Client: The target is the acyl-CoA thioesterase YbgC from Acetobacteraceae: MAKHSIRIRVYYEDTDAGGVMYHARYLAFAERARTEALRSCQASVLDLAQDYNMCFVVANANISYKRPLKLDDEVTVTTILQEIQGATTVLLQLFTVGALLYASMEVKLACLSTQTMRPVRMPEKWKVALLAISP

The starting nanobody is: QVQLQESGGGLVQAGGSLRLSCAGSGRLSDLDLVAWFRQAPGKEREFVSSIEIASGGKVYRDSVKGRFTIARDNAANAVYLQMNSLKPEDTAVYYCAALDEALSAAYWGQGTQVTVSS

Modelled complex:
């Protein structure tokens, strides 16, 4: 099963006064996970910008919160390819502690030219990076 | 539906060569991208090389550049990976994978073992 994971510890900065992870922090952790998935295949977001004048933007995100993450939890954020069509991709991102699912997110990304801000076809290396995390 | 099958793995001494082949049950001309990945014991699977089918564009992992060559063999309906100047650190299971963007589908082979002895 092809996928990519990172582990992130929940800190004070990520939580409310009761030690429960703030809902917006899931988006930030997910972005870090996607960025590291691409980097692991030598397809960094910086290289995309510098070498191709392109970037990924989030077109849509759908998050389901199942269990609260809490201060000092070490969450595994797993990224899996669901769809890819030229300029767009849909990724499934799972938040787990051990075997237990805490949240899931579907995110749609679009590859844009930074010069025109219009969709453009992903270069080969980024398609390879996405293939590397296909189920 | 495409099923991918790797072949050509085996045992070779350092400095030697092997040629891996990835054959499809369907037409590889219908795919957008074919890629090789490898996984050594206890390590993460890593990208090795890819070819874009329509353009012939090729990408190589830095550590294999100049030693490995990816190419398409239309007559055999296959993509091969020629591996020269093999090193013990190239030892891994090698996987073929492919994308069909029109169907939003990805395919993986079962893998072939490559072992490079010193």
């Amino acid at each position: 099963m092809a996928k990519h994971s990172i582990r992130i510890r929940v800190y004070y900065e990520d939580t409310d006064a009761g030690g429960v992870m703030y809902h917006a922090r899931y988006l930030a952790f997910a972005e870090r996970a996607r960025t590291e998935a691409l980097r692991s295949c030598q397809a960094s977001v910086l290289d995309l910008a510098q070498d191709y004048n392109m970037c990924f933007v989030v077109a849509n995100a759908n998050i389901s919160y199942k269990r609260p993450l809490k201060l000092d939890d070490e969450v595994t954020v797993t990224t899996i390819l669901q769809e890819i069509q030229g300029a767009t991709t849909v990724l499934l991102q799972l938040f787990t502690v051990g075997a237990l699912l805490y949240a899931s997110m579907e995110v749609k990304l679009a590859c844009l030219s930074t010069q025109t801000m219009r969709p453009v076809r992903m270069p080969e290396k980024w398609k390879v990076a996405l293939l590397a995390i296909s189920p | 539906q495409v099923q991918l099958q790797e072949s050509g793995g085996g045992l070779v001494q350092a400095g030697g060569s092997l040629r891996l082949s990835c054959a499809g049950s369907g037409r590889l001309s219908d795919l957008d991208l074919v890629a090789w990945f490898r996984q050594a014991p206890g390590k993460e699977r890593e990208f090795v090389s890819s070819i874009e089918i329509a353009s012939g564009g090729k990408v190589y992992r830095d550590s294999v550049k100049g030693r490995f060559t990816i190419a398409r063999d239309n007559a055999a309906n296959a993509v091969y990976l020629q591996m020269n100047s093999l090193k013990p650190e190239d030892t891994a299971v090698y996987y073929c994978a492919a994308l069909d963007e029109a169907l939003s589908a990805a395919y993986w082979g079962q893998g072939t073992q490559v072992t490079v002895s010193s």

How does it sit?

Consultant: Every structure and outcome here is computed, so experiments might disagree. Numbering runs sequentially along each chain, not by an antibody scheme. The nanobody's CDRs and framework lie against a target helix bearing Glu124, Lys127, Val128 and Leu131. CDR3 also reaches the target's Ile84 to Gly86, while the binder's Asp32 and Glu101 form salt bridges with the target's Arg121.

Client: What does Ala97→Tyr do? That CDR3 alanine rests on the target's Leu131.

Consultant: It comes out far behind in the prediction, with no reliable pose. A bulky ring probably cannot fit where a methyl group sits.

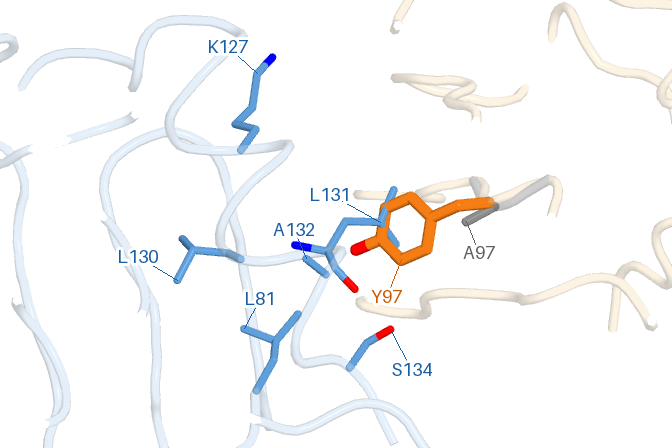
Ala97→Tyr overlaid on the starting pose near Leu131, with the old side chain gray, the new orange and target residues blue. Throughout, dashed lines are the polar contacts of just the one model drawn; only those that persist from model to model count as bonds in the text.

Client: And Ser50→Gln, where the CDR2 serine hydrogen-bonds to the target's Glu124?

Consultant: Predicted affinity is much lower, and the binding arrangement is uncertain. Glutamine can donate hydrogen bonds too, but may be too long here.

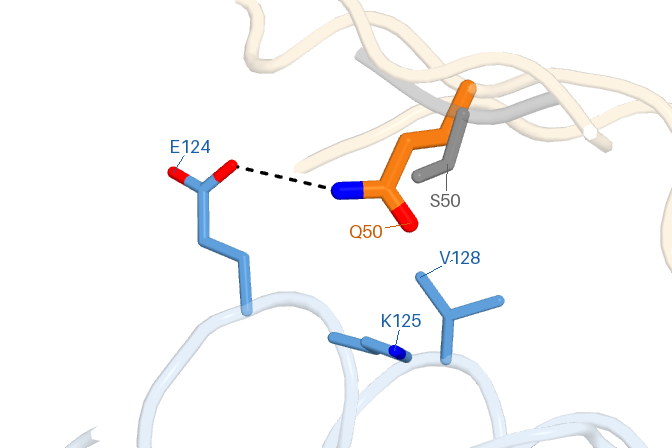
Ser50→Gln with the target's Glu124, Lys125 and Val128.

Client: What about Leu33→Arg/Leu99→Lys? Leu33 in CDR1 touches the target's Glu124, Lys127 and Val128; Leu99 in CDR3 touches its Ile84, Lys127 and Leu131.

Consultant: The modelled interaction gets far weaker, with no dependable placement. Both mutations put positive charge beside Lys127 and nonpolar surface, a plausible cause, though their effects cannot be separated.

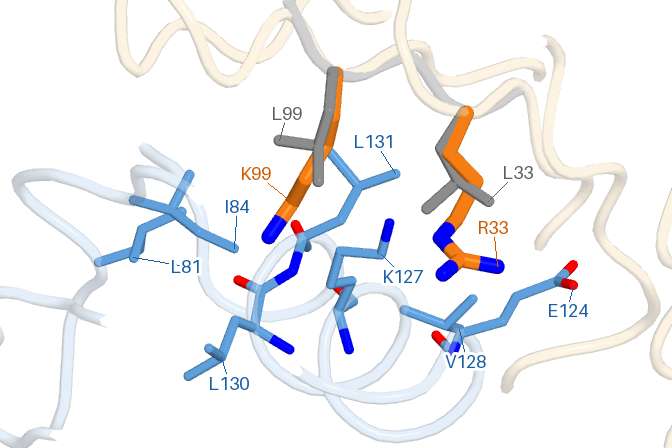
Leu33→Arg/Leu99→Lys overlaid on the starting pose, near the target's Ile84, Lys127, Val128 and Leu131.

Client: Gly57→Ser/Leu99→Asp changes that same CDR3 leucine, plus a CDR2 glycine grazing the target's Glu124. How does it fare?

Consultant: This design falls well behind in the prediction and has no convincing pose. Aspartate might pair with the target's Lys127, but would poorly cover Ile84 and Leu131. The serine could also contribute.

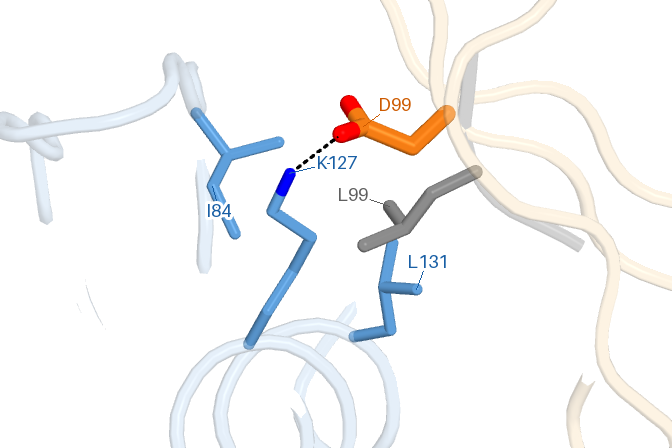
Leu99→Asp with the target's Ile84, Lys127 and Leu131.

Client: Ala98 in CDR3 only brushes the target's Leu131. What happens with Ala98→Ile?

Consultant: Predicted affinity drops sharply, leaving the pose in doubt. So light a contact explains little; perhaps branching disturbs the loop.

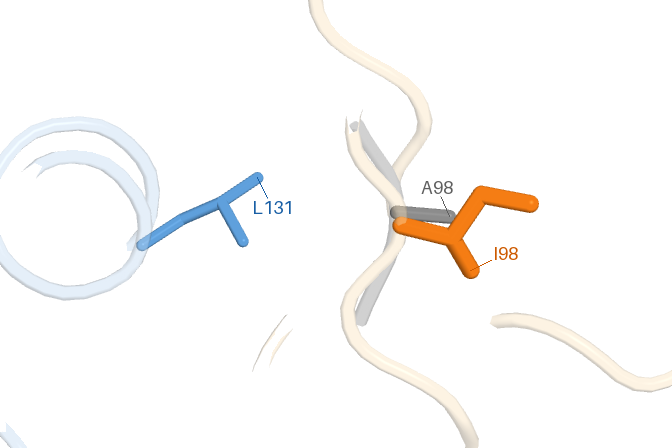
Ala98→Ile overlaid on the starting pose beside the target's Leu131.

Client: And Ser50→Thr/Gly57→Tyr, replacing both the serine bonded to the target's Glu124 and the glycine skimming it?

Consultant: The pair makes the modelled interaction much weaker, and no trustworthy complex emerges. Threonine keeps a hydroxyl, but either its methyl or the tyrosine ring could crowd this spot.

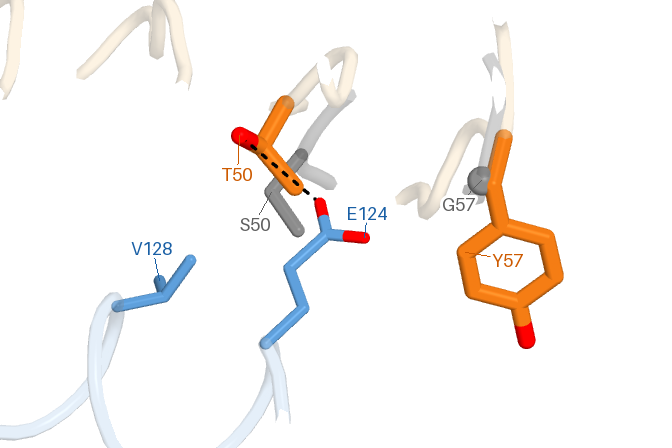
Ser50→Thr/Gly57→Tyr with the target's Glu124 and Val128.

Client: What of Ala98→Thr, at the alanine just reaching the target's Leu131?

Consultant: It comes out behind in the prediction, though less severely than isoleucine. Threonine still only grazes Leu131, so contacts don't explain the loss. Both replacements branch near the backbone, which this loop may dislike.

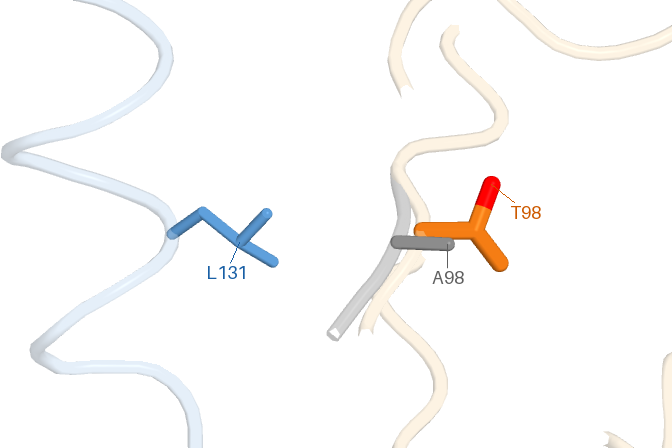
Ala98→Thr beside the target's Leu131.

Client: How about Ala106→Asp? This CDR3 alanine lightly touches the target's Leu131 and Ser134.

Consultant: Predicted affinity is far lower, without a credible pose. Charge beside a leucine may cost hydration without gaining a partner.

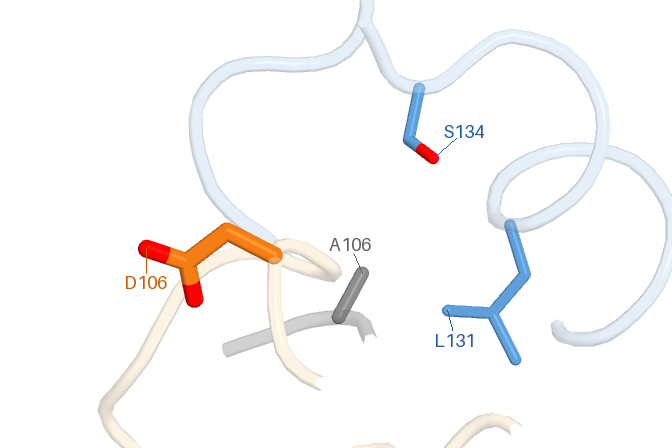
Ala106→Asp with the target's Leu131 and Ser134.

Client: And Leu33→Tyr, at the leucine lying against the target's Glu124, Lys127 and Val128?

Consultant: The modelled interaction weakens greatly, and the nanobody's placement is unclear. The ring may fit the helix surface less well than leucine.

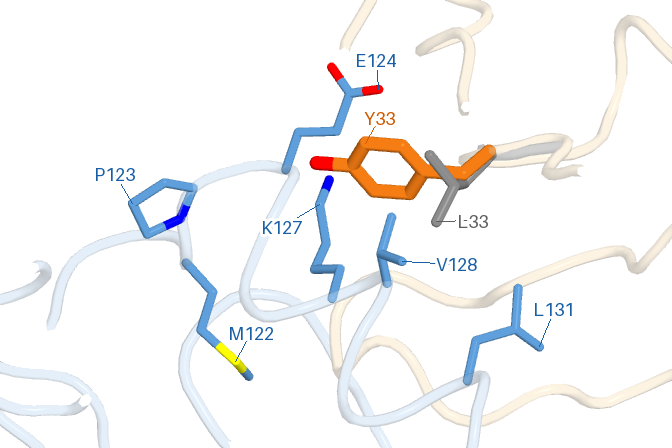
Leu33→Tyr overlaid on the starting pose, near the target's Glu124, Lys127 and Val128.

Client: What does Leu33→His do at that same contact?

Consultant: It also lands far behind in the prediction. Histidine hydrogen-bonds to the target's Glu124 and touches Val128, but the pose shifts. The binder's Arg45 and Phe47 gain contacts with the target's Met1 and Cys41, respectively. Meanwhile the binder's Asp32, Phe37 and Ser50 lose their respective links to Arg121, Leu131 and Glu124. Leucine's nonpolar shape seems to help seat the whole interface.

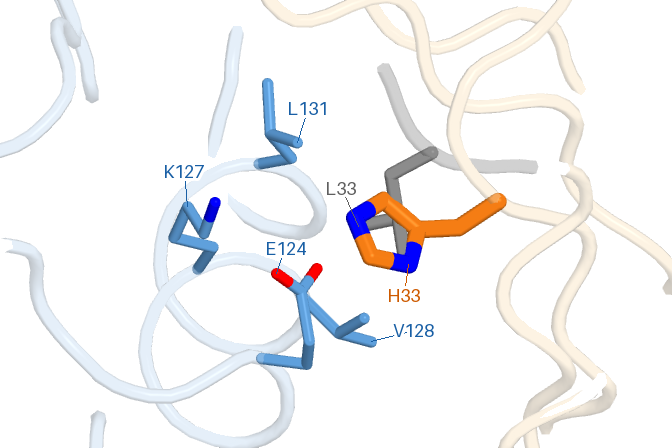
Leu33→His with the target's Glu124, Lys127, Val128 and Leu131.

Client: And Leu99→Ile, where leucine meets the target's Ile84, Lys127 and Leu131?

Consultant: Predicted affinity is higher, making this the incumbent. Isoleucine keeps all three partners, although the binder's Asp32 loses its salt bridge to Arg121. The contacts don't explain the gain; the different branching may fit this hydrophobic patch better.

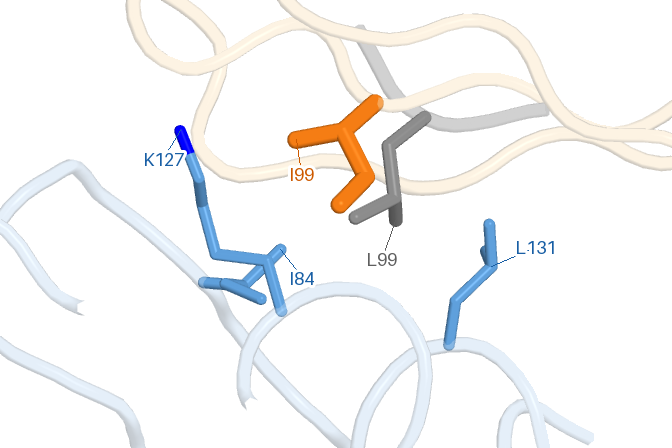
Leu99→Ile with the target's Ile84, Lys127 and Leu131.

Client: From there, what about Val59→Arg/Ile99→Phe? Val59 in CDR2 rests on the target's Glu124, and Ile99 covers that patch.

Consultant: Against the incumbent, the modelled interaction is much weaker, with no reliable pose. Phenylalanine may be too large, or arginine may be repelled by the target's Lys125. Either could be responsible.

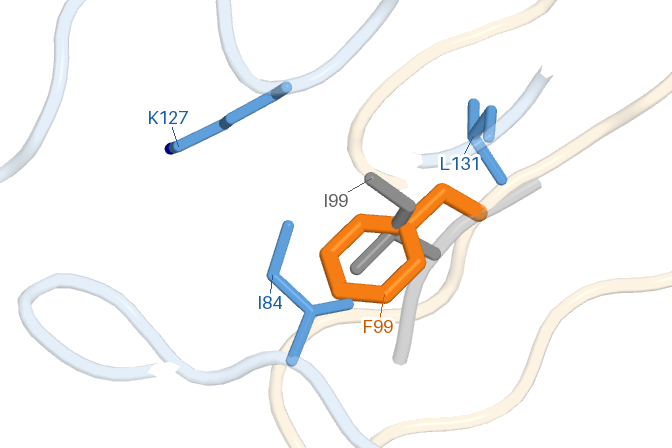
Ile99→Phe with the target's Ile84, Lys127 and Leu131.

Client: How does Ala102→Arg/Ser104→Gly in CDR3 do? Ala102 has no lasting contact; in the incumbent, Ser104 touches the target's Glu83 and hydrogen-bonds to Gln85.

Consultant: It comes out ahead in the prediction, and both mutations carry forward. Arg102 just grazes the target's Gln85, while Gly104 makes a backbone-to-backbone hydrogen bond with Ile84. Glycine's flexibility may let the loop settle against that strand, but neither mutation can be credited alone.

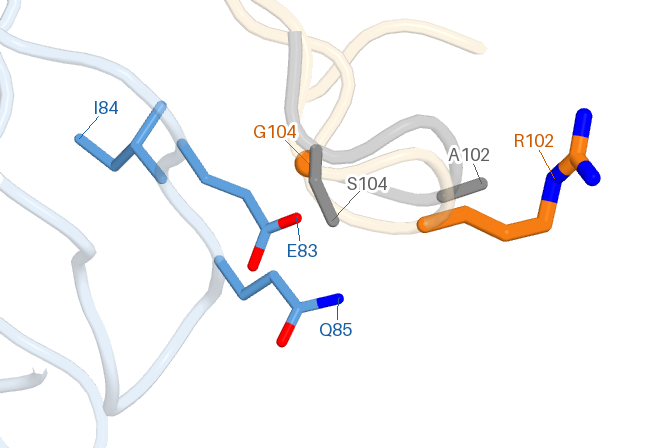
Ala102→Arg/Ser104→Gly with the target's Glu83, Ile84 and Gln85.

Client: And Ile53→Val/Gly57→Ser in CDR2? Ile53 makes no consistent contact, and Gly57 skims the target's Glu124.

Consultant: Predicted affinity is essentially unchanged, so the incumbent stays. Val53 remains without a steady partner. Ser57 hydrogen-bonds to Glu124, but the binder's Glu101 loses its bond to the target's Gly86 backbone, perhaps cancelling any benefit. Serine being tolerated here suggests aspartate drove the earlier Gly57→Ser/Leu99→Asp loss.

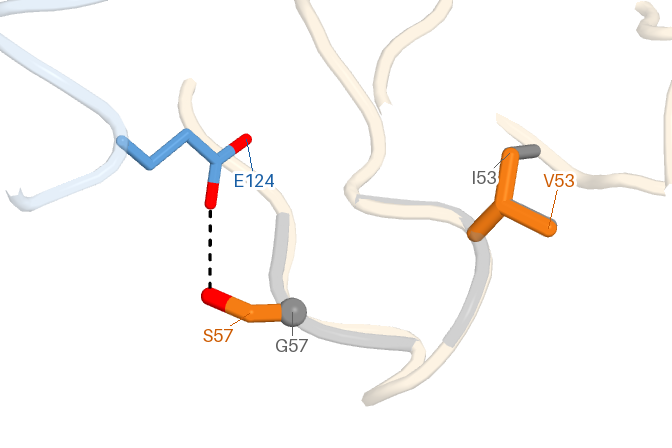
Ile53→Val/Gly57→Ser with the target's Glu124.

Client: What about Ala98→Pro, again at that faint contact with the target's Leu131?

Consultant: The modelled interaction gets far weaker, and the pose is unresolved. Proline restricts the backbone, so, like isoleucine and threonine, it may distort CDR3.

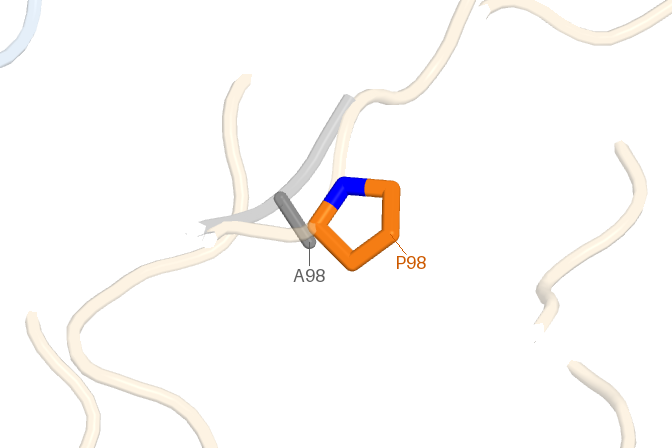
Ala98→Pro overlaid on the incumbent's pose, with no target residue near enough to draw.

Client: And Val59→Ile, at the valine resting on the target's Glu124?

Consultant: This design moves ahead in the prediction and becomes the incumbent. Isoleucine touches both Glu124 and Lys125, regaining a lysine contact seen in the starting design. Its extra carbon probably covers more of their nonpolar stems.

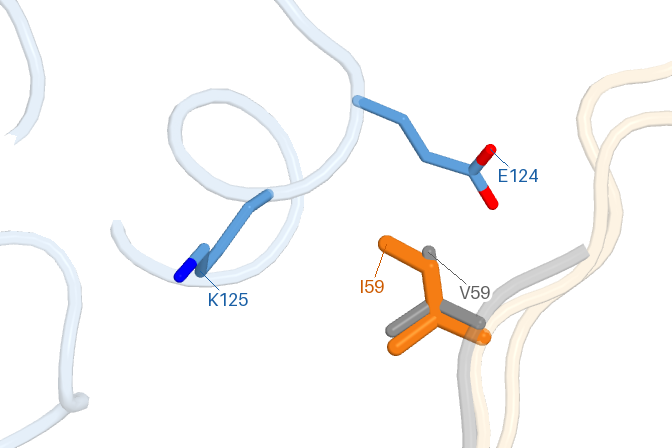
Val59→Ile with the target's Glu124 and Lys125.

Client: Which design is best overall?

Consultant: The one carrying Val59→Ile/Leu99→Ile/Ala102→Arg/Ser104→Gly. Its predicted affinity is far higher than the starting design's, and its interface is confidently modelled, with the Asp32 salt bridge present again. Its sequence is: QVQLQESGGGLVQAGGSLRLSCAGSGRLSDLDLVAWFRQAPGKEREFVSSIEIASGGKIYRDSVKGRFTIARDNAANAVYLQMNSLKPEDTAVYYCAAIDERLGAAYWGQGTQVTVSS

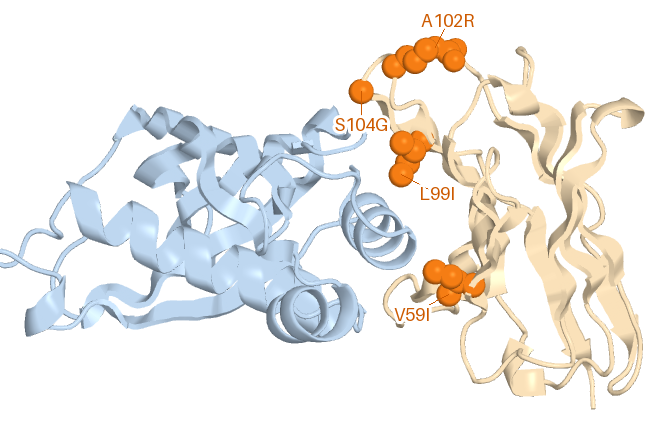
The final complex, target pale blue and binder pale orange, with side chains differing from the start as orange spheres.

Client: What does this target want from a binder?

Consultant: The predictions favor close nonpolar coverage of its helix. That means binder Leu33 and Phe47 on the target's Val128, Phe37, Ala97 and Trp108 on Leu131, Ile99 between Ile84 and Leu131, and Ile59 against Glu124 and Lys125.

Around that core, the favored design keeps a small hydrogen-bond donor, Ser50, facing the target's Glu124. The binder's acidic Asp32, Glu52 and Glu101 pair with the target's Arg121 and Lys127, and Gly104, introduced alongside Arg102, bonds to the Ile84 backbone.

The predictions favor keeping alanine at binder positions 97, 98 and 106. They argue against rings or charge at 33 and 99, though the evidence for 99, and for charge at 33, comes from paired mutations. They also disfavor a long side chain at 50, and new hydrogen bonds that come at the expense of existing contacts.